Ranking minibinder variants against NT5C

The surface this binder covers on deoxypyrimidine-specific 5' nucleotidase type C protein (NT5C), from Comamonadaceae, is built from helices and loops. It combines aromatic side chains with a cluster of aspartates and a stretch rich in arginine. All structures here, and every rise or fall in binding, are computational predictions that no measurement has checked.

Target sequence: MSPILFLDFDDVICLNNPFGGYDALTALDEAARAGTPLCAWDELWTKLFDAHAVSHLRLVHEEFSPRYVLSTSWRWFFDRDLLERTLELGGLGFVAQGLHQDWTTPQVSRRAHRAVEINSWLDLHPKCAHSWAALDDGLSGTGFENWSRERRQFVVLCQEGVGFQKDELQSLRHAFTLRGISSKP

Starting design, a helical minibinder of 71 residues: GPREAFVSKILDVLERVKNDPELRKKFPKVAKFADELRAETRRARSFDALARVVGSMAVDNPGFIPWFKAQ

Predicted structure:
Amino acid sequence: MSPILFLDFDDVICLNNPFGGYDALTALDEAARAGTPLCAWDELWTKLFDAHAVSHLRLVHEEFSPRYVLSTSWRWFFDRDLLERTLELGGLGFVAQGLHQDWTTPQVSRRAHRAVEINSWLDLHPKCAHSWAALDDGLSGTGFENWSRERRQFVVLCQEGVGFQKDELQSLRHAFTLRGISSKP
Amino acid sequence: GPREAFVSKILDVLERVKNDPELRKKFPKVAKFADELRAETRRARSFDALARVVGSMAVDNPGFIPWFKAQ
Repeated sequence: MSPILFLDFDDVICLNNPFGGYDALTALDEAARAGTPLCAWDELWTKLFDAHAVSHLRLVHEEFSPRYVLSTSWRWFFDRDLLERTLELGGLGFVAQGLHQDWTTPQVSRRAHRAVEINSWLDLHPKCAHSWAALDDGLSGTGFENWSRERRQFVVLCQEGVGFQKDELQSLRHAFTLRGISSKP
Repeated sequence: GPREAFVSKILDVLERVKNDPELRKKFPKVAKFADELRAETRRARSFDALARVVGSMAVDNPGFIPWFKAQ
């Protein structure tokens, strides 16, 4: 059974340096409105996702073949088709192709924290209760600070402005290993 | 830039919902929390944070996101 990776965007794979979700949304809206080919924003697409984060995430994909569940607020402005297109343009086509059928965490209330959103998704998918990891950017204010140490070992936290680097890749490998998920040759 | 434009749009929407009786009826939870949402908008430093503010306005207000995008 494929493991689940809960994947955040901001400060994980998208560092807003110089482009972020606003730039992607703006370009896609202008392309749709004016009929402009998306290649007119080629610099945006090549720089939207941090190249190191993309490379590291590709290694995770090759090693563990996870299904991705997006735990990002981008979902309020991007439907699934638009987000798949953005992922493809930014070099993360393997994430787009690997999205779970229930592809995003729900927002359950105005003040729900990230941890509650992930728990809500897992409650709907009890077979995944012991086969997931999460890649996110902060401990404080996310609700993860209230989880047990045992549960928190499956949450890999990136540093703001730095994102998914080699240390976080190793932590994610360790998390899947603790789940008993063997890397593919 | 685009982030400043998005911030301005959110702040304009919050002012309109707070002060327009028809919008207060349509989005009562947005009107109720307008001052708190304004402060959250001003503190936000990323698209994710701003998108969460807009998402929180939408949770109990069906039709909010399509209306917001049309503004």

Each design makes one swap in the incumbent, the best design so far, and is compared with it. Swaps always name binder residues.

1. S46T changes a loop serine that has no steady contact with the target. Computed binding goes up, and this design becomes the incumbent. The threonine rests against target D10, and neighbouring binder R45 gains salt bridges to target D11 and E160, although binder D48 loses a hydrogen bond to target S73. The branched side chain may steady the loop in a shape that presents the arginine to the acids.

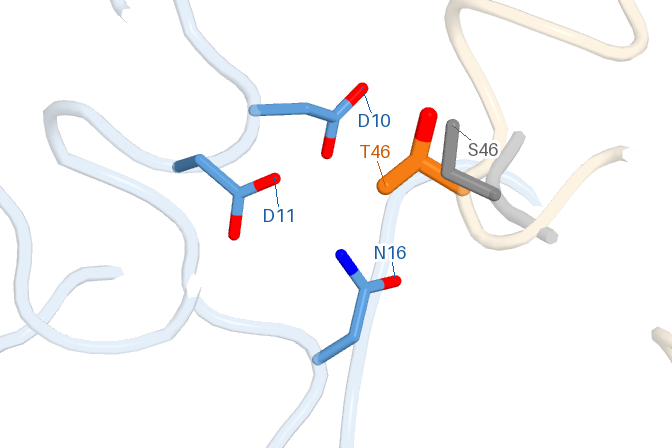
S46T, with the old side chain in gray, the new one in orange and target D10, D11 and N16 in blue. Dashes in these pictures mark polar contacts in a single prediction; the text counts only contacts that most of the models share.

2. T46L replaces that threonine, which touches target D10, with leucine. Computed binding falls sharply, and T46 stays. The binder cannot be placed reliably on the target, so there are no contacts to interpret. Perhaps the position suits only a small side chain, or one with a hydroxyl.

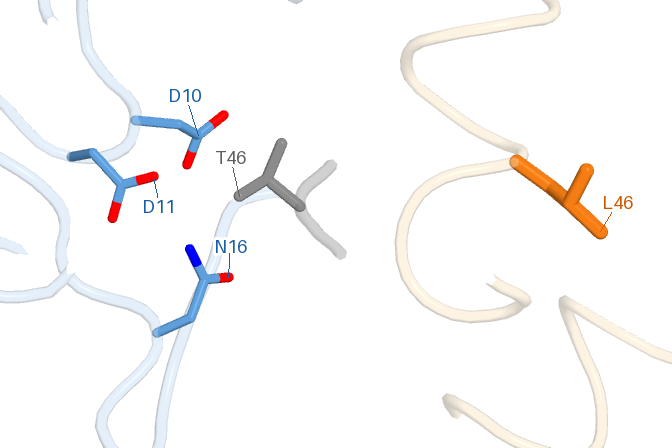
T46L, overlaid on the incumbent's pose, with target D10, D11 and N16.

3. F33H alters a helix 3 phenylalanine that lies against target R110. Computed binding is essentially unchanged, and the swap is not kept. Histidine makes the same contact, while binder P2 picks up target T26. Either flat ring seems able to support the arginine.

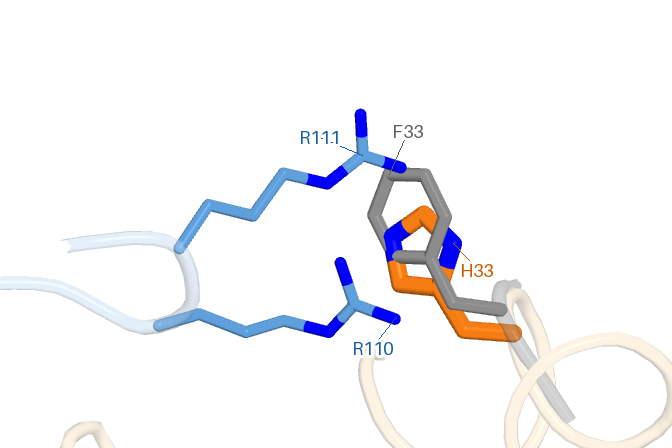
F33H beside target R110 and R111.

4. R45Q exchanges the loop arginine that forms salt bridges with target D11 and E160. The result is a large drop in computed binding. Glutamine finds no steady partner, binder T46 leaves target D10, and the hydrogen bonds of binder D48 rearrange. A positive charge probably helps hold this loop against the acidic surface.

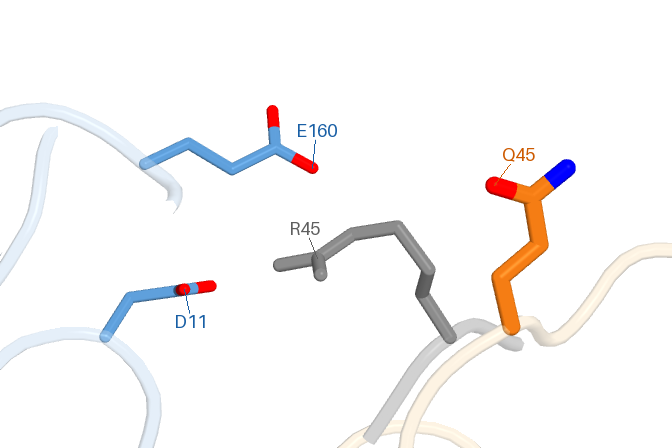
R45Q with target D11 and E160.

5. K69V puts valine in place of a helix 5 lysine that leans on target F77. Computed binding goes far down. No dependable bound arrangement emerges, leaving the cause uncertain. Valine has neither the reach nor the charge of lysine and is less comfortable in a helix, any of which could matter.

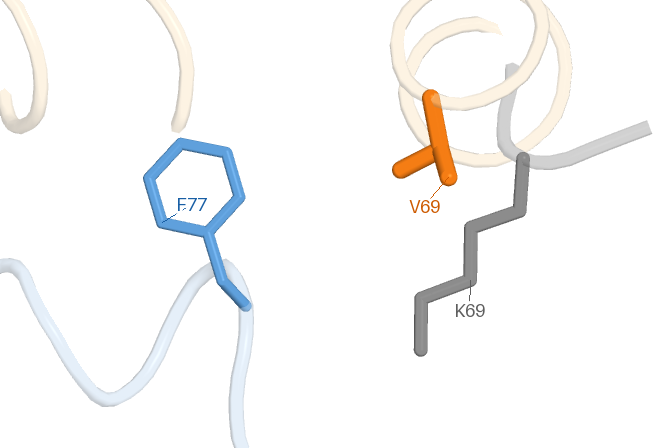
K69V next to target F77.

6. A51F changes a helix 4 alanine that sits against target S73 and F77. Computed binding drops steeply. The ring keeps both contacts and adds target G21, Y22 and W74, but binder R45 loses its salt bridge to target D11, and binder R3 leaves target Y22. The added bulk probably shifts the binder: touching more residues need not mean fitting better.

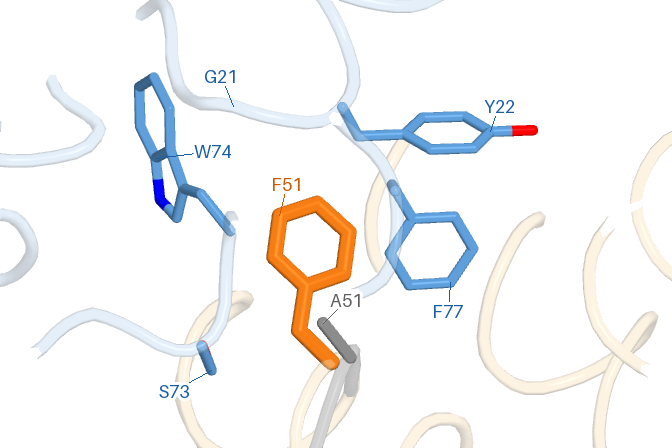
A51F among target G21, Y22, S73, W74 and F77.

7. R45N returns to the arginine paired with target D11 and E160. This design is far below the incumbent in computed binding. Asparagine makes no lasting contact, and a salt bridge gained between binder E40 and target R110 does not make up the difference. Both neutral amides fare alike, suggesting that polarity cannot stand in for arginine's charge and length.

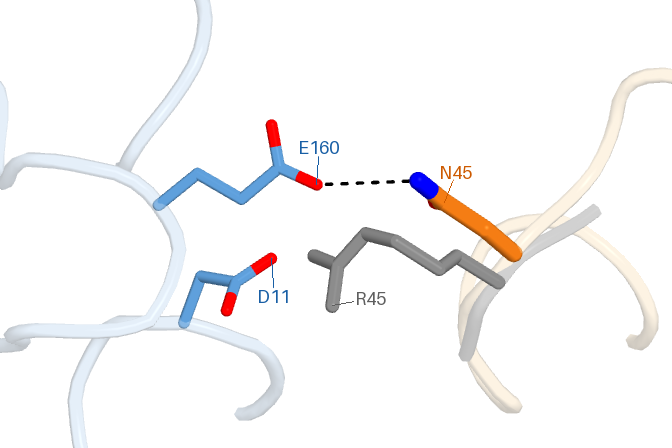
R45N with target D11 and E160.

8. G55I gives a side chain to a helix 4 glycine that only grazes target W76 and Q107. Computed binding goes down by a wide margin. Isoleucine meets target W76, but binder A58 loses its contact with that ring, and binder R3 parts from target Y22. Glycine likely allows a close approach that isoleucine obstructs.

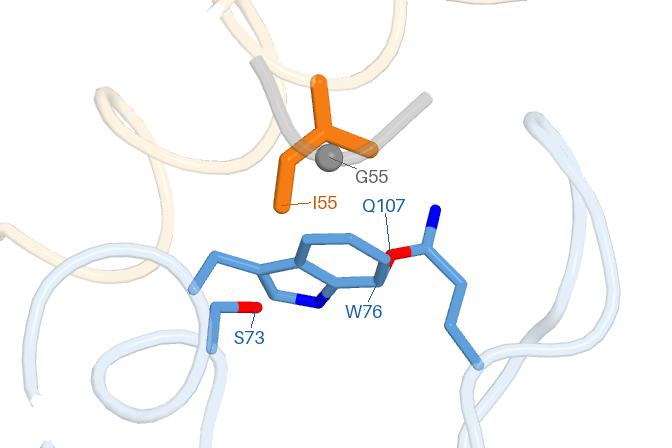
G55I near target S73, W76 and Q107.

9. K69R substitutes arginine for the lysine resting on target F77. Computed binding rises, making S46T/K69R the incumbent. Arginine still lies against the ring and adds a salt bridge to target D29. Its longer side chain and broad charged tip appear to let it serve an aromatic and an acidic partner at once.

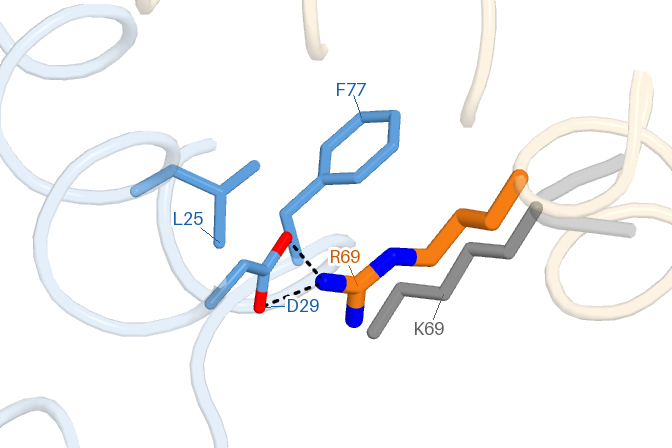
K69R with target L25, D29 and F77.

10. K29E reverses the charge of a helix 3 lysine with no stable target partner. Computed binding goes down. Glutamate has no stable partner either, so the contacts do not explain the result. Longer-range electrostatics or an effect on the binder's own fold are possibilities.

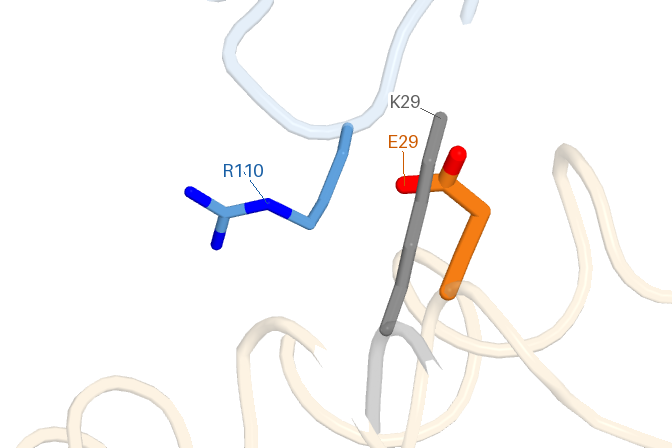
K29E and target R110.

11. A51I puts isoleucine where alanine touches target S73 and F77. A large fall in computed binding follows. Isoleucine adds target W76 to those contacts, while binder F33, T46 and F47 lose hold of target R110, D10 and F77, respectively. As with phenylalanine, the disturbance spreads across the interface, which suggests room for only a small residue here.

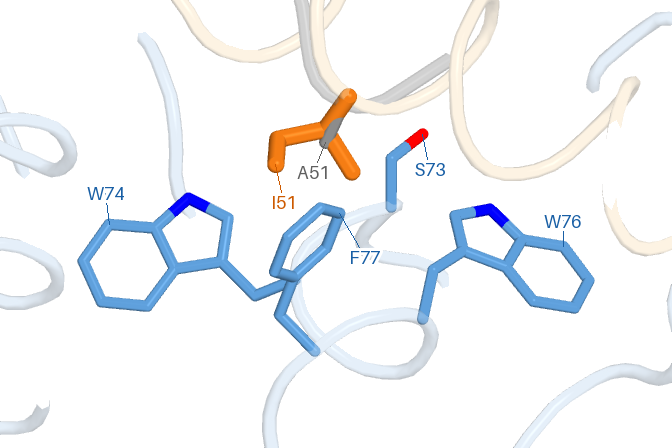
A51I among target S73, W74, W76 and F77.

12. D48H replaces a helix 4 aspartate that lies close to the like charges of target D8 and D10. It also forms a salt bridge with target R114 and hydrogen bonds to target T72, the backbone of S73 and, through its own backbone, D10. Computed binding declines greatly. Histidine touches target D10 and hydrogen-bonds to S73, but the links to T72 and R114 are gone. Aspartate's polar network apparently outweighs any repulsion from nearby acids.

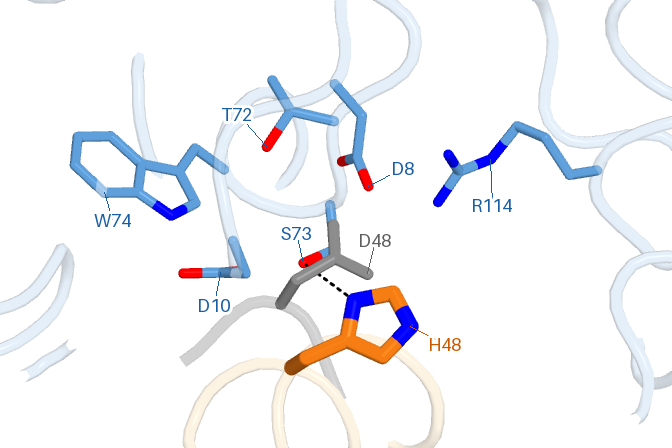
D48H with target D8, D10, T72, S73, W74 and R114.

13. R69E places glutamate where arginine pairs with target D29 and contacts target F77. Computed binding plunges, and the prediction settles on no trustworthy placement of the binder. A plausible cause is that the attraction to target D29 turns into repulsion.

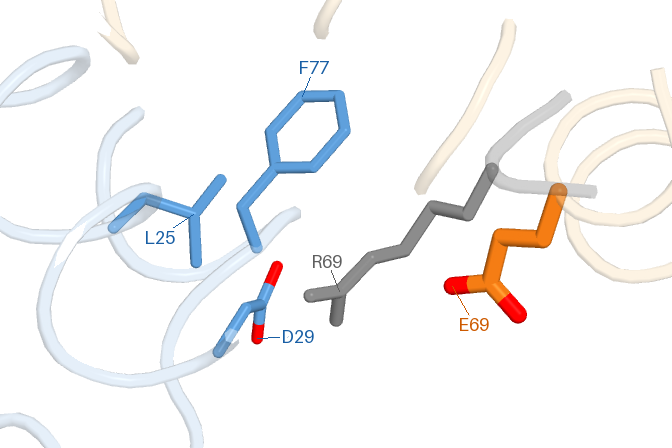
R69E, overlaid on the incumbent's pose, with target L25, D29 and F77.

14. V59N changes a helix 4 valine in contact with target W76, Q107 and S109. Computed binding decreases. Asparagine merely brushes the same residues. Although similar in size, its polar amide is probably a poorer match for the tryptophan than valine's methyl groups.

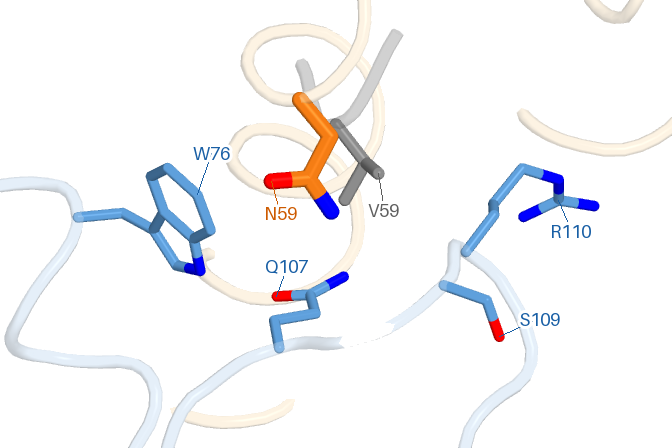
V59N near target W76, Q107, S109 and R110.

15. D48S puts serine in place of the aspartate that sits near target D8 and D10 and bonds to target T72, S73 and R114. Computed binding is much lower. Serine retains only the contacts with target D10, including the backbone hydrogen bond. Since a small replacement fares poorly just as a large one does, the lost carboxylate is a likelier cause than crowding.

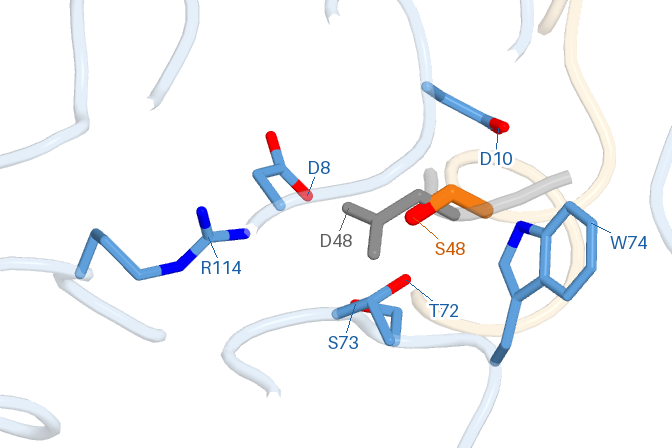
D48S with target D8, D10, T72, S73, W74 and R114.

16. L50H swaps a helix 4 leucine that makes no steady target contact in the incumbent. Computed binding goes up, and the swap is carried forward. Histidine both lies against target Y22 and hydrogen-bonds to it. Elsewhere, binder F6 reaches target L25 and binder R69 bonds to the backbone of target F77, while binder F47 loses its contact with that residue. A polar ring plausibly suits tyrosine, which offers both an aromatic face and a hydroxyl.

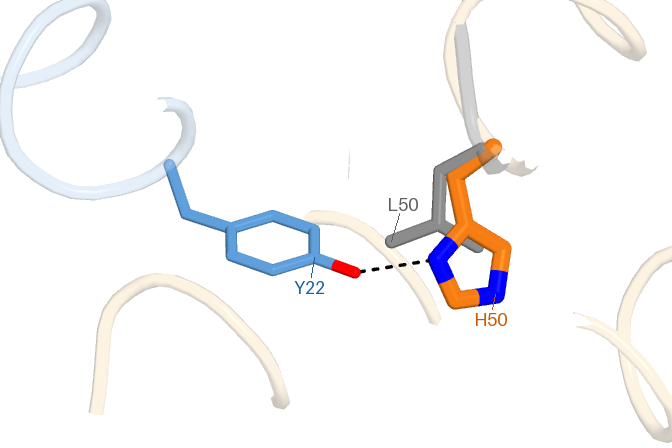
L50H beside target Y22.

17. I65L exchanges a helix 5 isoleucine, which touches target W76 and F77, for its isomer. Computed binding holds about level, so the incumbent stays. Leucine touches the same rings, and a hydrogen bond to the target's backbone is gained at binder S56 and lost at binder R69. Hydrophobic bulk seems to matter more here than where the chain branches.

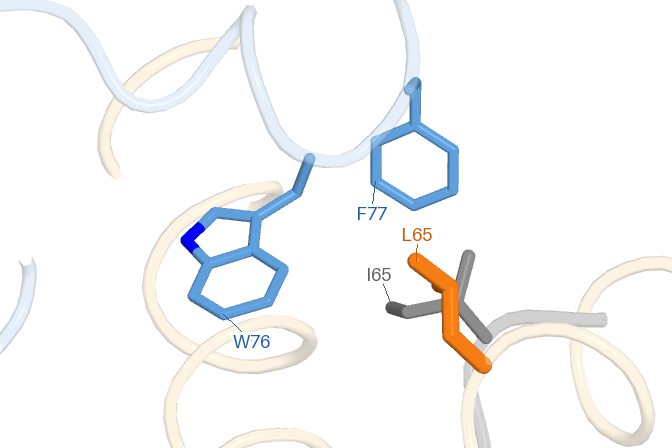
I65L against target W76 and F77.

18. R69L replaces the arginine that pairs with target D29 and engages both the side chain and the backbone of target F77. Computed binding falls. Leucine still touches target F77 but makes neither polar interaction, and several contacts of binder residues 46 to 48 change. Nonpolar contact alone appears to supply only part of what arginine offers.

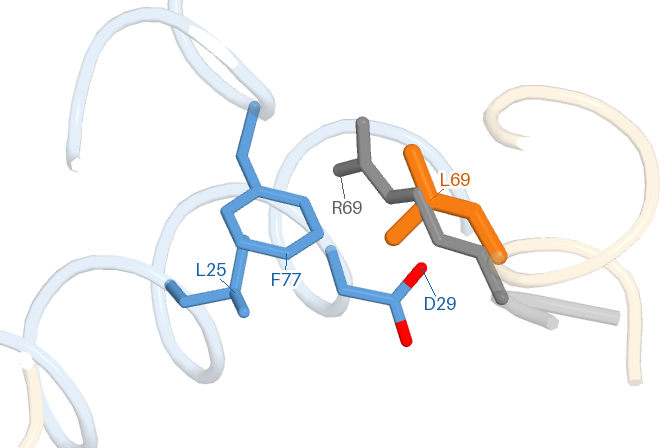
R69L with target L25, D29 and F77.

The best design overall is design 16, which carries S46T/L50H/K69R. Its computed binding is far above that of the start, and its interface is predicted with confidence.

Final sequence: GPREAFVSKILDVLERVKNDPELRKKFPKVAKFADELRAETRRARTFDAHARVVGSMAVDNPGFIPWFRAQ

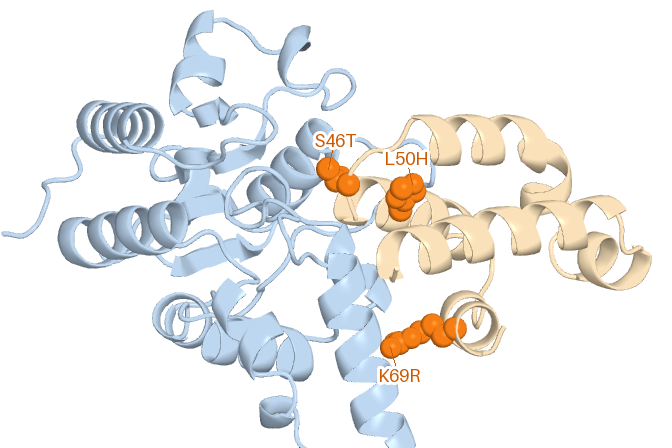
The whole final complex, with the target in pale blue, the binder in pale orange and the side chains of S46T/L50H/K69R as orange spheres.

The predictions favor a binder whose helix 4, with the loop before it, meets the target's charged residues precisely. That means arginine at 45, near target D11 and E160, although its salt bridges are not steady features of the final model. It also means threonine at 46 against target D10, and aspartate at 48 for target T72, S73 and R114.

Over the aromatic surface, the predictions favor histidine at binder position 50 for target Y22, nonpolar valine at 59 for target W76, and either isoleucine or leucine at 65. Arginine does best at 69, spanning target F77 and D29, while phenylalanine or histidine at 33 serves target R110. Binder F6, F47, V54 and F68 also cover the target's rings, and binder R52 pairs with target E117, but no swap tests them.

The changes to avoid, by these predictions, are bulk at binder positions 46, 51 and 55, loss of the charge at 45, 48 or 69, a polar amide at 59, and an acid at 29 or 69. This target appears to want small residues where helix 4 comes closest, with well-matched polar partners around them.